# A nanobody against FlgA

The surface this nanobody covers on its target, the flagellar basal body P-ring formation protein FlgA from Roseobacteraceae, is assembled from strands, loops and short helical stretches. It mixes hydrophobic side chains with polar and acidic ones. Every structure and outcome described here comes from computation, and none from measurement.

Target sequence: MIWRALLFLCLAYPAGAETIVAARTIRAHAIILPTDVTLSTAQMANGFGQAADVVGQEARVVLYAGRPILIDDIGPPAIVTRNQLVRVVFQGAGLSIATEARALERGAAGDRIRIMNLSSRATLFGQIQDDGTIKVHR

Starting nanobody sequence: QVQLVESGGGLVRTGGSLRLSCAASGSSISGFVVKWYRQAPGLQREWIATILPNGIPFYASSVEGRFTGSRENEETVYLYLNNLEPEDTAVYYCEVISYSKRERYWGQGTQVTVSS

Structure prediction before any mutation:
């Protein structure tokens, strides 16, 4: 009845060593567009094999034309900008408290960034959640 | 746990249109990167669109100009399929990636059938 799980494992990669390269120079913090990339016949161990894994990601460094795009060169698009007001959730000891802070760093979901609590002026570290809130563990 | 549901598939004639939906059951997907794929019988899964958290879409060349992805609310991502052709017949899937949890989620798919 529900045999869809097998289709998720259908990784029929045909032969051919291919890697995604920058078709033009891409500036740091730019979102990678479909027209910014192309396939090359070279294989790179830490590269990407398909445009789908690169398009829509953010360049973390300048990506020079003709060079392979590597795993460490890109990441999720930033959803928090420097000086942005963010909601902070403290969780621990069975307690959840929310407050506001100012992001001191740019970041994407999953990043740990510094924030400044607006009322206490304390600098804290927290992880950016997928919805843009900052989670601080106690 | 995020559970995705694709919907909006169906049978449509050549030149017709459909609107597909990708929604998380009981959760918002407003902060997620949403990707659309399709798989026709006997073929490899094909990436067709990516919709960023801010709503900006990107398309594969095979569908650019005919398909439109959008975020119209915080719960649902849409894919509008226009000028459908028989070659567009496939099961359509959305994928959502949580970077904070380092997890990816797939739905069960919605069937699109285009008759000539």
């Amino acid at each position: 009845m529900i045999w869809r799980a097998l289709l998720f494992l259908c990784l029929a990669y045909p032969a051919g060593a291919e890697t995604i390269v920058a078709a033009r120079t891409i500036r740091a913090h730019a979102i990678i567009l479909p027209t910014d990339v192309t396939l090359s016949t070279a294989q790179m161990a830490n590269g990407f094999g398909q445009a789908a894994d690169v398009v829509g990601q953010e360049a973390r460094v300048v990506l020079y034309a003709g060079r392979p795009i590597l795993i460490d060169d890109i990441g999720p698009p930033a959803i928090v900008t420097r000086n942005q007001l963010v909601r902070v959730v403290f969780q621990g000891a069975g307690l959840s408290i929310a407050t506001e802070a100012r992001a001191l760093e740019r970041g994407a979901a999953g990043d740990r960034i510094r924030i400044m609590n607006l009322s206490s002026r304390a600098t804290l570290f927290g992880q950016i959640q997928d919805d843009g809130t900052i989670k601080v563990h106690r | 746990q995020v559970q995705l549901v694709e919907s909006g598939g169906g049978l449509v004639r050549t030149g017709g249109s459909l609107r597909l939906s990708c929604a998380a059951s009981g959760s918002s997907i407003s902060g997620f990167v949403v990707k659309w794929y399709r798989q026709a019988p006997g073929l490899q899964r094909e990436w067709i669109a990516t919709i960023l958290p801010n709503g900006i879409p990107f398309y594969a060349s095979s569908v650019e100009g005919r398909f439109t992805g959008s975020r119209e609310n915080e719960e649902t991502v849409y894919l509008y399929l226009n000028n459908l052709e028989p070659e567009d017949t496939a099961v359509y899937y959305c994928e959502v990636i949580s970077y904070s949890k380092r997890e990816r989620y797939w739905g069960q798919g919605t069937q699109v059938t285009v008759s000539s």

Residues are numbered sequentially along each chain, without an antibody numbering scheme. Each candidate is compared with its parent, the best design up to that point.

## CDR1 and the target's aspartates

What happens when the binder's phenylalanine 32, in CDR1, is changed to leucine? The mutation is predicted to be helpful. Both side chains rest against the target's Asp130, but with leucine the binder's Gly31 gains a backbone-to-backbone hydrogen bond to that residue. Binder Tyr99 loses its own backbone bond to Asp130, and framework Trp47 loses contact with target Val55. The smaller side chain may let CDR1 settle closer. This candidate becomes the parent.

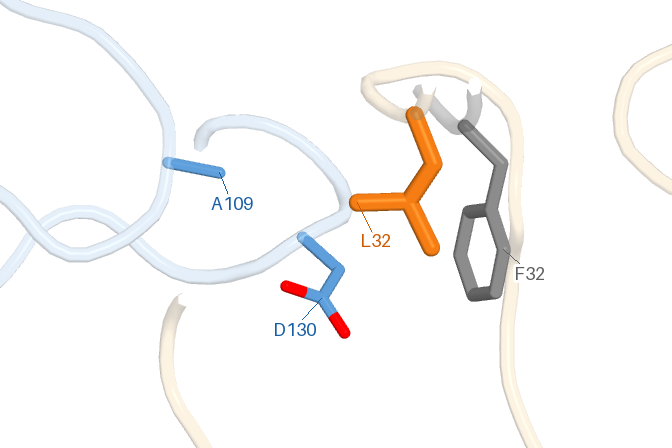
Phenylalanine 32 to leucine near target Ala109 and Asp130, with the old side chain gray, the new one orange and target residues blue. The close-ups each come from a single predicted structure, whose polar contacts are dashed; the text goes by what most predictions agree on, which may be fewer bonds.

How does serine 28 to arginine fare? The calculation shows no real change. The serine only grazes the target's Asp130 and Asp131, while arginine lies against Asp131 and forms a salt bridge with it. An ion pair at the edge of the site may earn little because water competes for both charges. The parent stays.

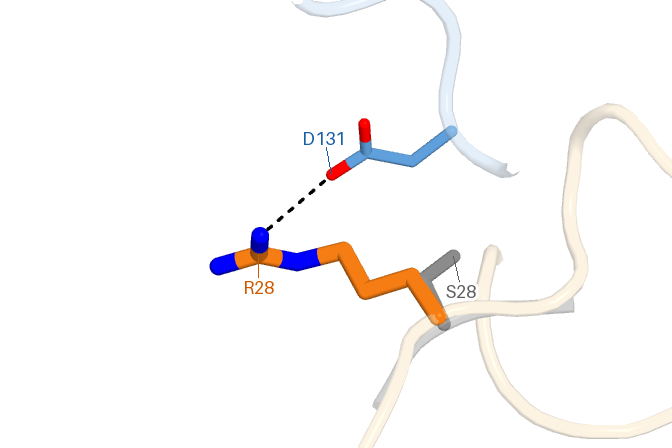
Serine 28 to arginine, with target Asp131.

And serine 30 to arginine? This is predicted to be harmless, though no better, and is not kept. A faint contact with the same two target aspartates gives way to packing against Asp131 and a hydrogen bond to its backbone. Again, an added contact brings no gain.

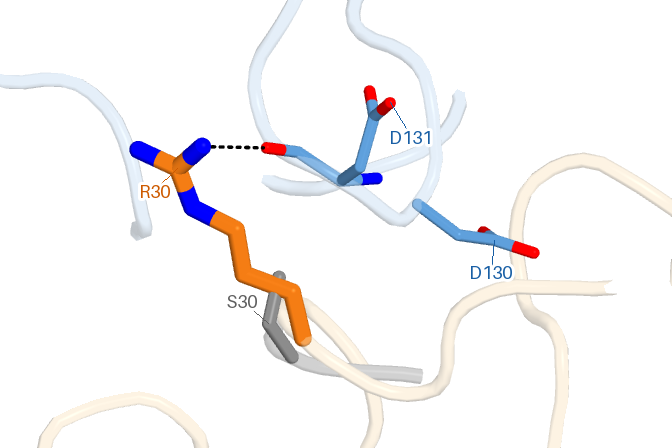
Serine 30 to arginine, with target Asp130 and Asp131.

## CDR2 and the surface around target Val55

What about leucine 52 to phenylalanine together with phenylalanine 58 to arginine? The pair is strongly disfavored by the calculation, which finds no reliable placement for the binder. In the parent, Leu52 touches the target's Ile31 and Gly56, and Phe58 spreads across target Ile31, Leu33, Pro34, Val55 and Gly56. A charge would plausibly suit this nonpolar patch poorly, but the added bulk at 52 could also be responsible.

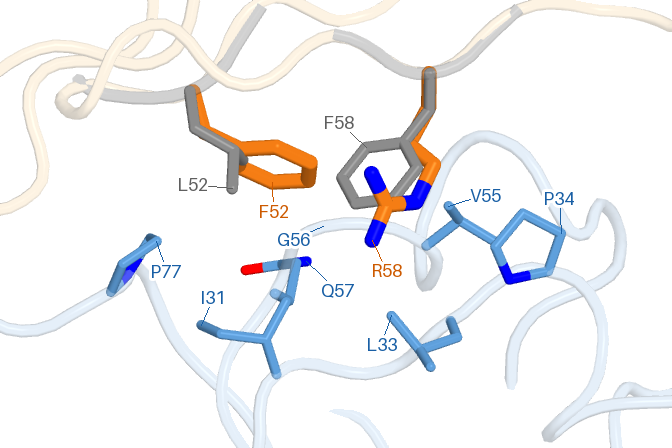
Leucine 52 to phenylalanine and phenylalanine 58 to arginine, laid onto the parent's pose, with target Ile31, Leu33, Pro34, Val55 and Gly56.

## The loops around target Asp130 and Ile79

What does the binder's glycine 31 to arginine do? The modelled interface is about as good as before, so the parent remains. Glycine's backbone bond to target Asp130 is replaced by hydrogen bonds to the backbones of target Ile79 and Asp131, plus packing on those two and Gly132. The exchange appears to be roughly even.

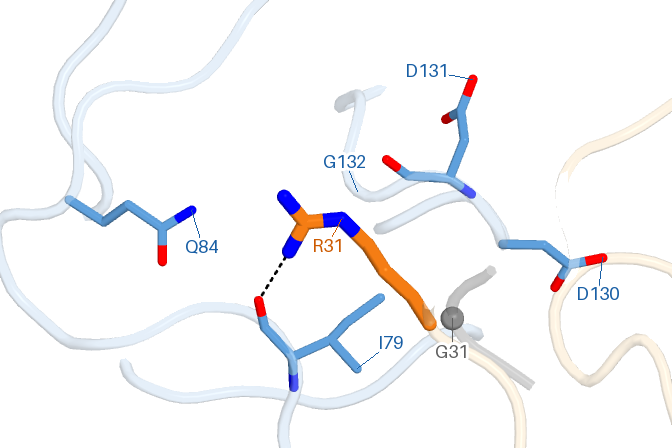
Glycine 31 to arginine, with target Ile79, Asp130, Asp131 and Gly132.

What follows from leucine 32 to arginine? The modelled interface deteriorates. Arginine still lies against target Asp130 and adds a salt bridge, and binder Tyr99 regains its backbone bond there. However, binder Gly31 loses its bond to Asp130 and binder Val33 leaves target Pro77. The long side chain may disturb the seating of CDR1 more than the charge pairing repays.

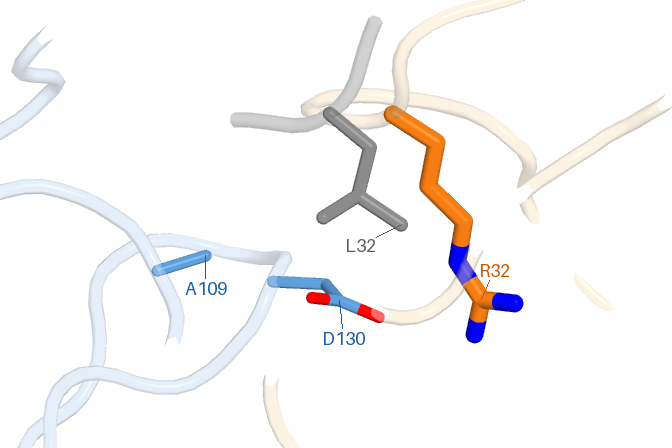
Leucine 32 to arginine, with target Ala109 and Asp130.

How do serine 28 to glycine and serine 100 to tyrosine, in CDR3, perform together? They are predicted to be harmless but bring no advance, and neither is kept. Position 28 gives up its faint contacts. Ser100 touches target Gln129 and hydrogen-bonds to Asp130, whereas tyrosine packs on Gln127 and Gln129, bonds to Lys135 and holds Asp130 through its backbone. Binder Tyr99 gains a backbone bond to Asp130 as Gly31 loses one. Position 100 evidently has room for a ring.

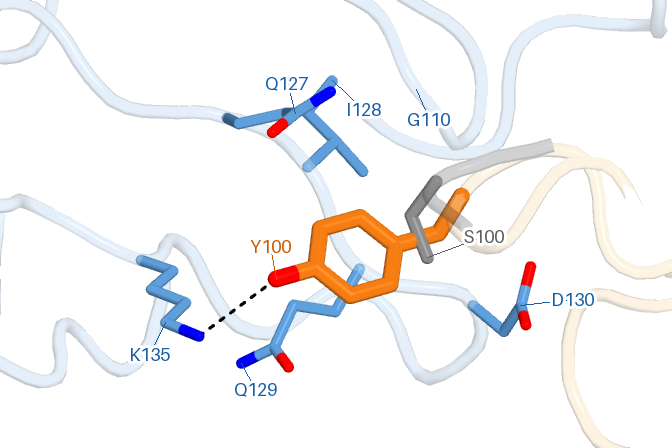
Serine 100 to tyrosine, with target Gln127, Gln129, Asp130 and Lys135.

What is the effect of proline 53 to isoleucine in CDR2? It is predicted to be harmful. Proline sits against the target's Pro77 and Ile79, while isoleucine keeps only Ile79. The binder's Val33 also loses Pro77, and its Gly31 loses the bond to Asp130. Proline's compact ring and restricted backbone may supply a shape that hydrophobicity alone cannot replace.

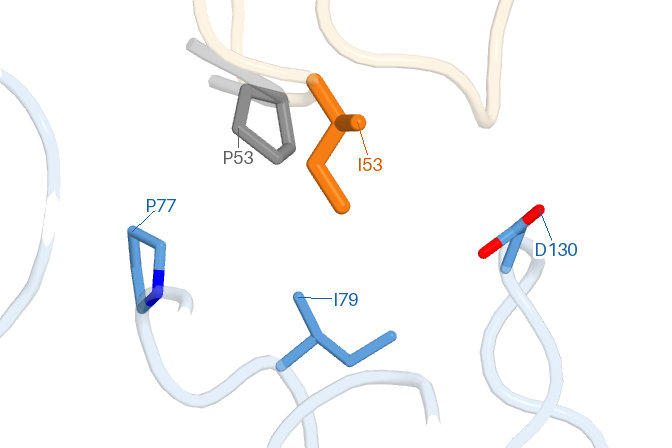
Proline 53 to isoleucine, with target Pro77, Ile79 and Asp130.

Where does glycine 31 to threonine, combined with serine 100 to aspartate, lead? The calculation disfavors this candidate. Threonine bonds to the backbone of target Asp130 and adds packing on Ile79 and Asp131, while binder Pro53 loses Ile79 and Tyr99 gains a backbone bond to Asp130. Like the serine, Asp100 contacts target Gln129 and hydrogen-bonds with Asp130, but it puts two negative charges close together. Repulsion is a plausible cause, although neither mutation is tested alone.

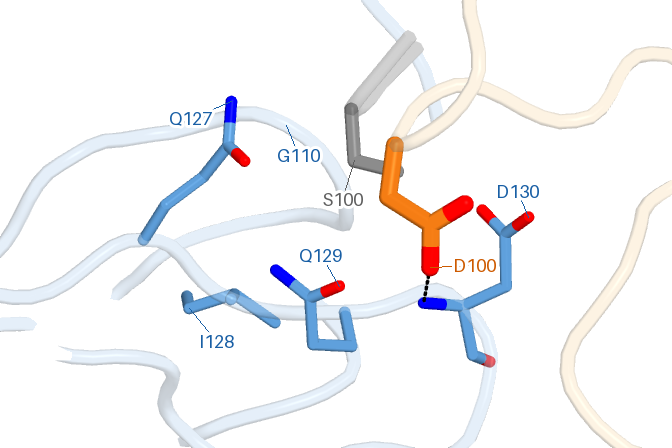
Serine 100 to aspartate, with target Gln127, Gln129 and Asp130.

What comes of leucine 32 to tyrosine? The modelled interface gets worse. Leucine rests on target Asp130, but tyrosine finds no lasting contact. Binder Tyr99 regains its backbone bond to Asp130, yet the binder's Gly31, Val33 and Leu52 lose their contacts with target Asp130, Pro77 and Gly56, respectively. Since phenylalanine, arginine and tyrosine all trail leucine, this position seems to prefer a modest aliphatic side chain.

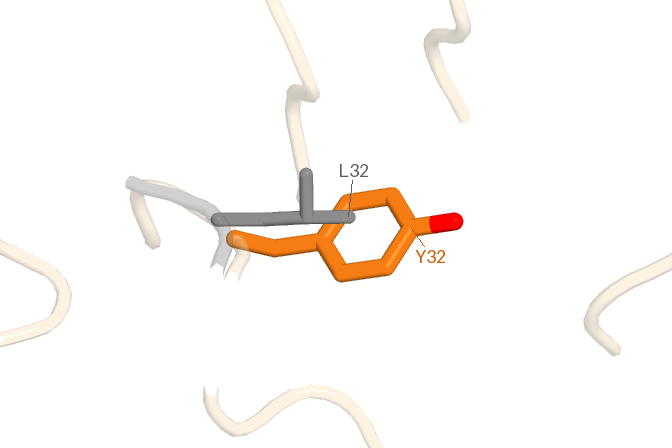
Leucine 32 to tyrosine, with the old binder laid onto the new pose and no target residue near enough to draw.

## CDR3 and positions in the other loops

How does tyrosine 99 to leucine compare with the parent? This mutation is predicted to be harmful. Both residues pack against the target's Pro76 and Ala109, so the contacts do not explain the difference.

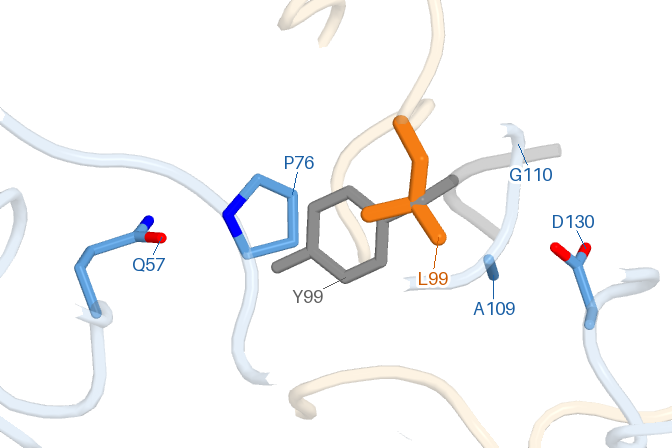
Tyrosine 99 to leucine, with target Pro76, Ala109 and Asp130.

What does the calculation make of serine 98 to lysine? The mutation is disfavored. Serine's hydrogen bond to target Asp130 becomes a salt bridge, but binder Tyr99 loses target Ala109, and binder Ser100 loses both its contact with Gln129 and its bond to Asp130. Fitting lysine in probably pushes the neighboring CDR3 residues away.

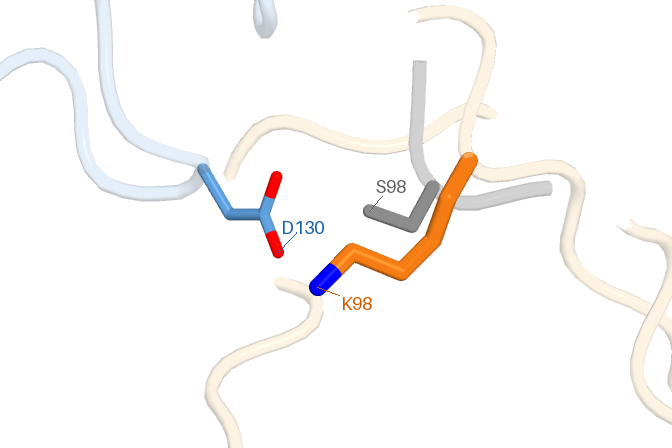
Serine 98 to lysine, with target Asp130.

What happens with isoleucine 56 to arginine in CDR2 alongside tyrosine 99 to glutamine? The modelled interface improves, and both mutations pass into the new parent. The isoleucine has no regular contact, and arginine only brushes the target's Ile31 and Leu33. Glutamine lies against target Pro76 and Ala109 as tyrosine does. These small differences do not account for the gain, and neither mutation can take the credit alone.

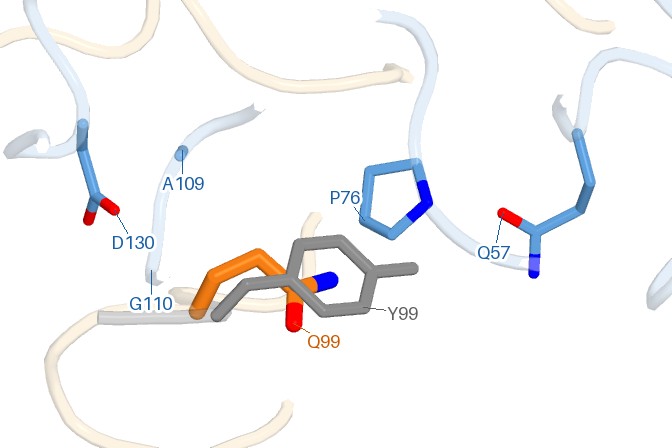
Tyrosine 99 to glutamine, with target Pro76, Ala109 and Asp130.

And serine 100 to glycine? It is predicted to be harmless, with no gain to carry forward. In this parent the serine bonds to target Asp130 through both backbone and side chain, while glycine makes no persistent contact. Those bonds therefore seem dispensable here.

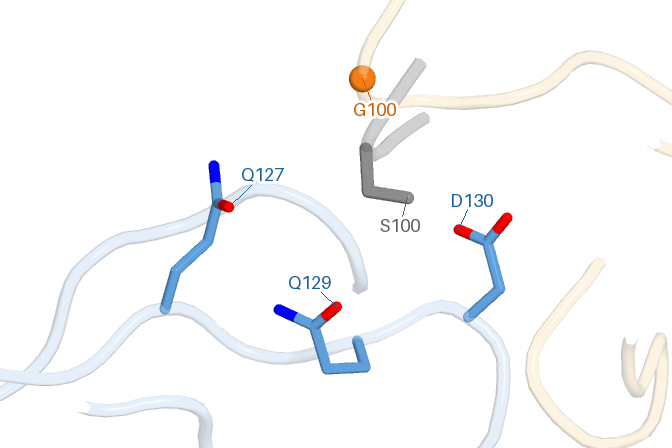
Serine 100 to glycine, with target Gln127, Gln129 and Asp130.

What about proline 57 to threonine in CDR2, with glutamine 99 to tyrosine? The calculation is indifferent, and the parent stands. Neither residue at 57 engages the target, and both at 99 touch target Pro76 and Ala109. This hints that Arg56 matters more than Gln99 to the earlier gain, though the change at 57 clouds the comparison.

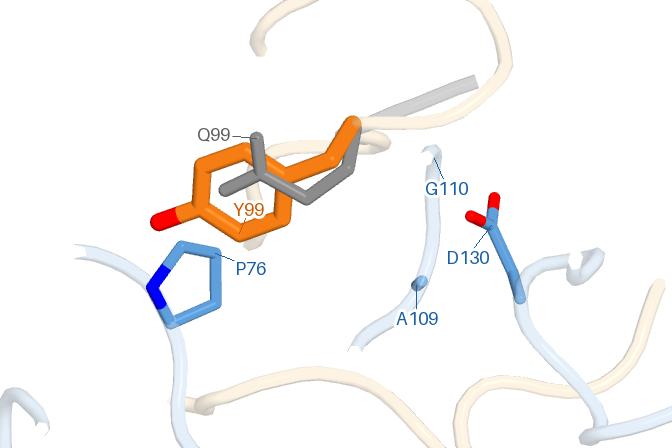
Glutamine 99 to tyrosine, with target Pro76, Ala109 and Asp130.

How does valine 34 to alanine in CDR1 turn out? It is favored by the calculation, and this candidate becomes the parent. Neither side chain makes a steady contact with the target. The binder's Gly31, Val33 and Leu52 even lose their contacts with target Asp130, Pro77 and Ile31, respectively. An effect within the nanobody is possible, but the interface offers no explanation.

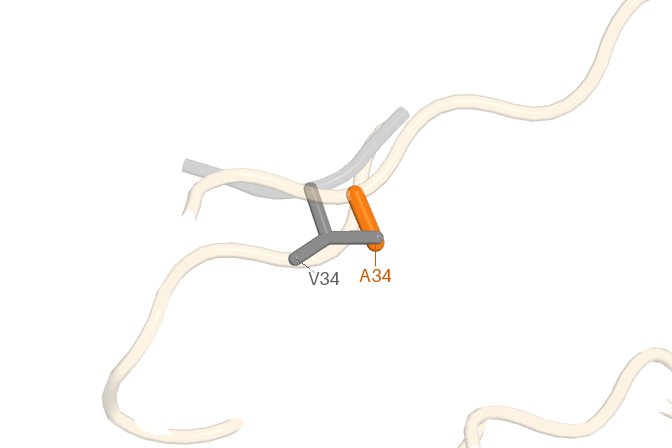
Valine 34 to alanine, with no target residue near enough to draw.

What results from glycine 31 to lysine plus glutamine 99 to arginine? The pair is predicted to be very harmful, leaving no dependable model of the complex. In the parent, Gly31 just grazes target Asp130, while Gln99 packs on Pro76 and Ala109 and bonds to Asp130 through its backbone. Arginine is tolerated at 31 in an earlier parent, which casts suspicion on the mutation at 99 without isolating it.

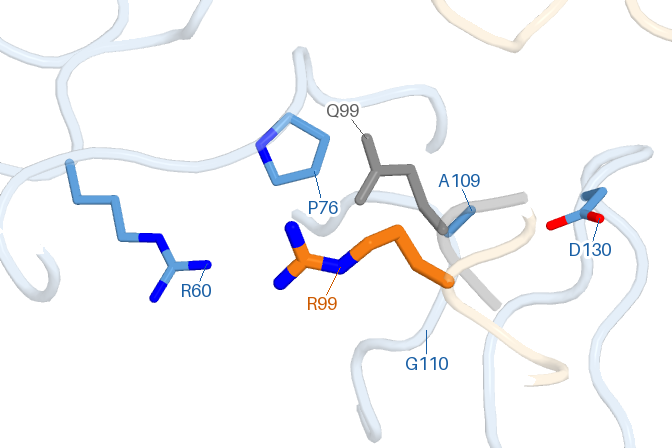
Glutamine 99 to arginine, with target Arg60, Pro76, Ala109 and Asp130.

What does serine 98 to threonine do? The modelled interface deteriorates. Serine hydrogen-bonds to target Asp130, whereas threonine scarcely reaches it. Binder Gln99 loses target Ala109, and Ser100 shifts from Gln129 to Ala109, while Leu52 gains target Gly56. Taken with the lysine result, this suggests that even an extra methyl group is hard to accommodate.

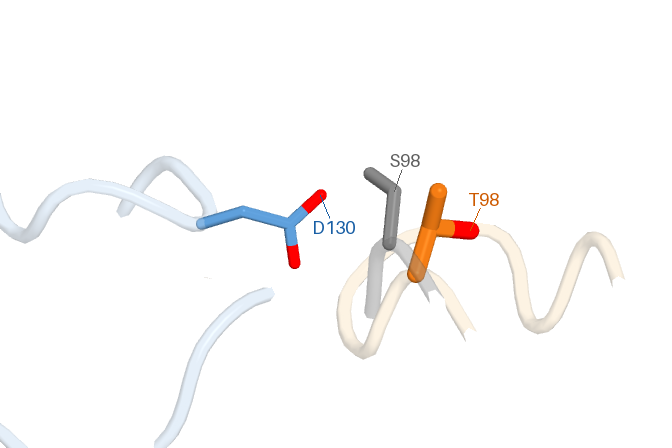
Serine 98 to threonine, with target Asp130.

## The whole interface

The best design carries phenylalanine 32 to leucine, valine 34 to alanine, isoleucine 56 to arginine and tyrosine 99 to glutamine. The calculation strongly favors it over the starting nanobody and models its interface with confidence.

Final nanobody sequence: QVQLVESGGGLVRTGGSLRLSCAASGSSISGLVAKWYRQAPGLQREWIATILPNGRPFYASSVEGRFTGSRENEETVYLYLNNLEPEDTAVYYCEVISQSKRERYWGQGTQVTVSS

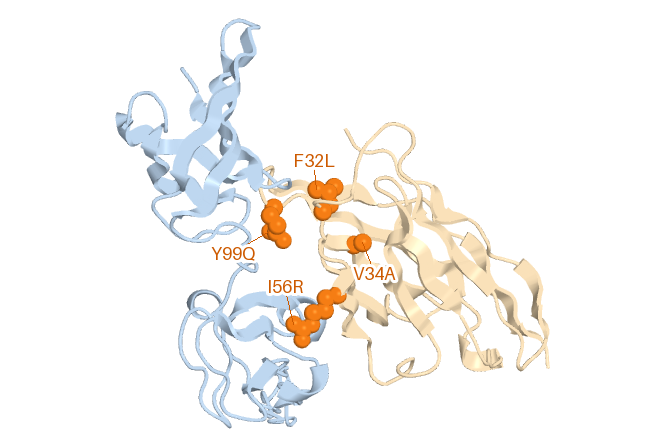
The final complex, with the target pale blue, the binder pale orange and side chains that differ from the start as orange spheres.

The predictions favor a binder that covers two areas. On the nonpolar one, the binder's aromatic Phe58 spans target Ile31, Leu33, Pro34, Val55 and Gly56. Nearby, binder Trp47 rests on target Ala52 and Val55, and Lys35 bonds to the Ala52 backbone. Around target Asp130, the preference is for a compact leucine at binder position 32 and a small hydrogen-bonding serine at 98. Glutamine or tyrosine at 99 suits target Pro76 and Ala109, proline is preferred to isoleucine at 53, and position 100 tolerates serine, glycine or tyrosine. Alanine at 34 is favored, as is Arg56 in combination with Gln99, for reasons the contacts leave open.

The calculations argue against larger side chains at binder positions 32 and 98, even ones that form a salt bridge, and against leucine at 99. Aspartate at 100 and arginine at 58 or 99 are also suspect, although each appears only alongside another mutation. Arginines at 28, 30 or 31 add contacts with the target's acidic edge but bring no predicted benefit.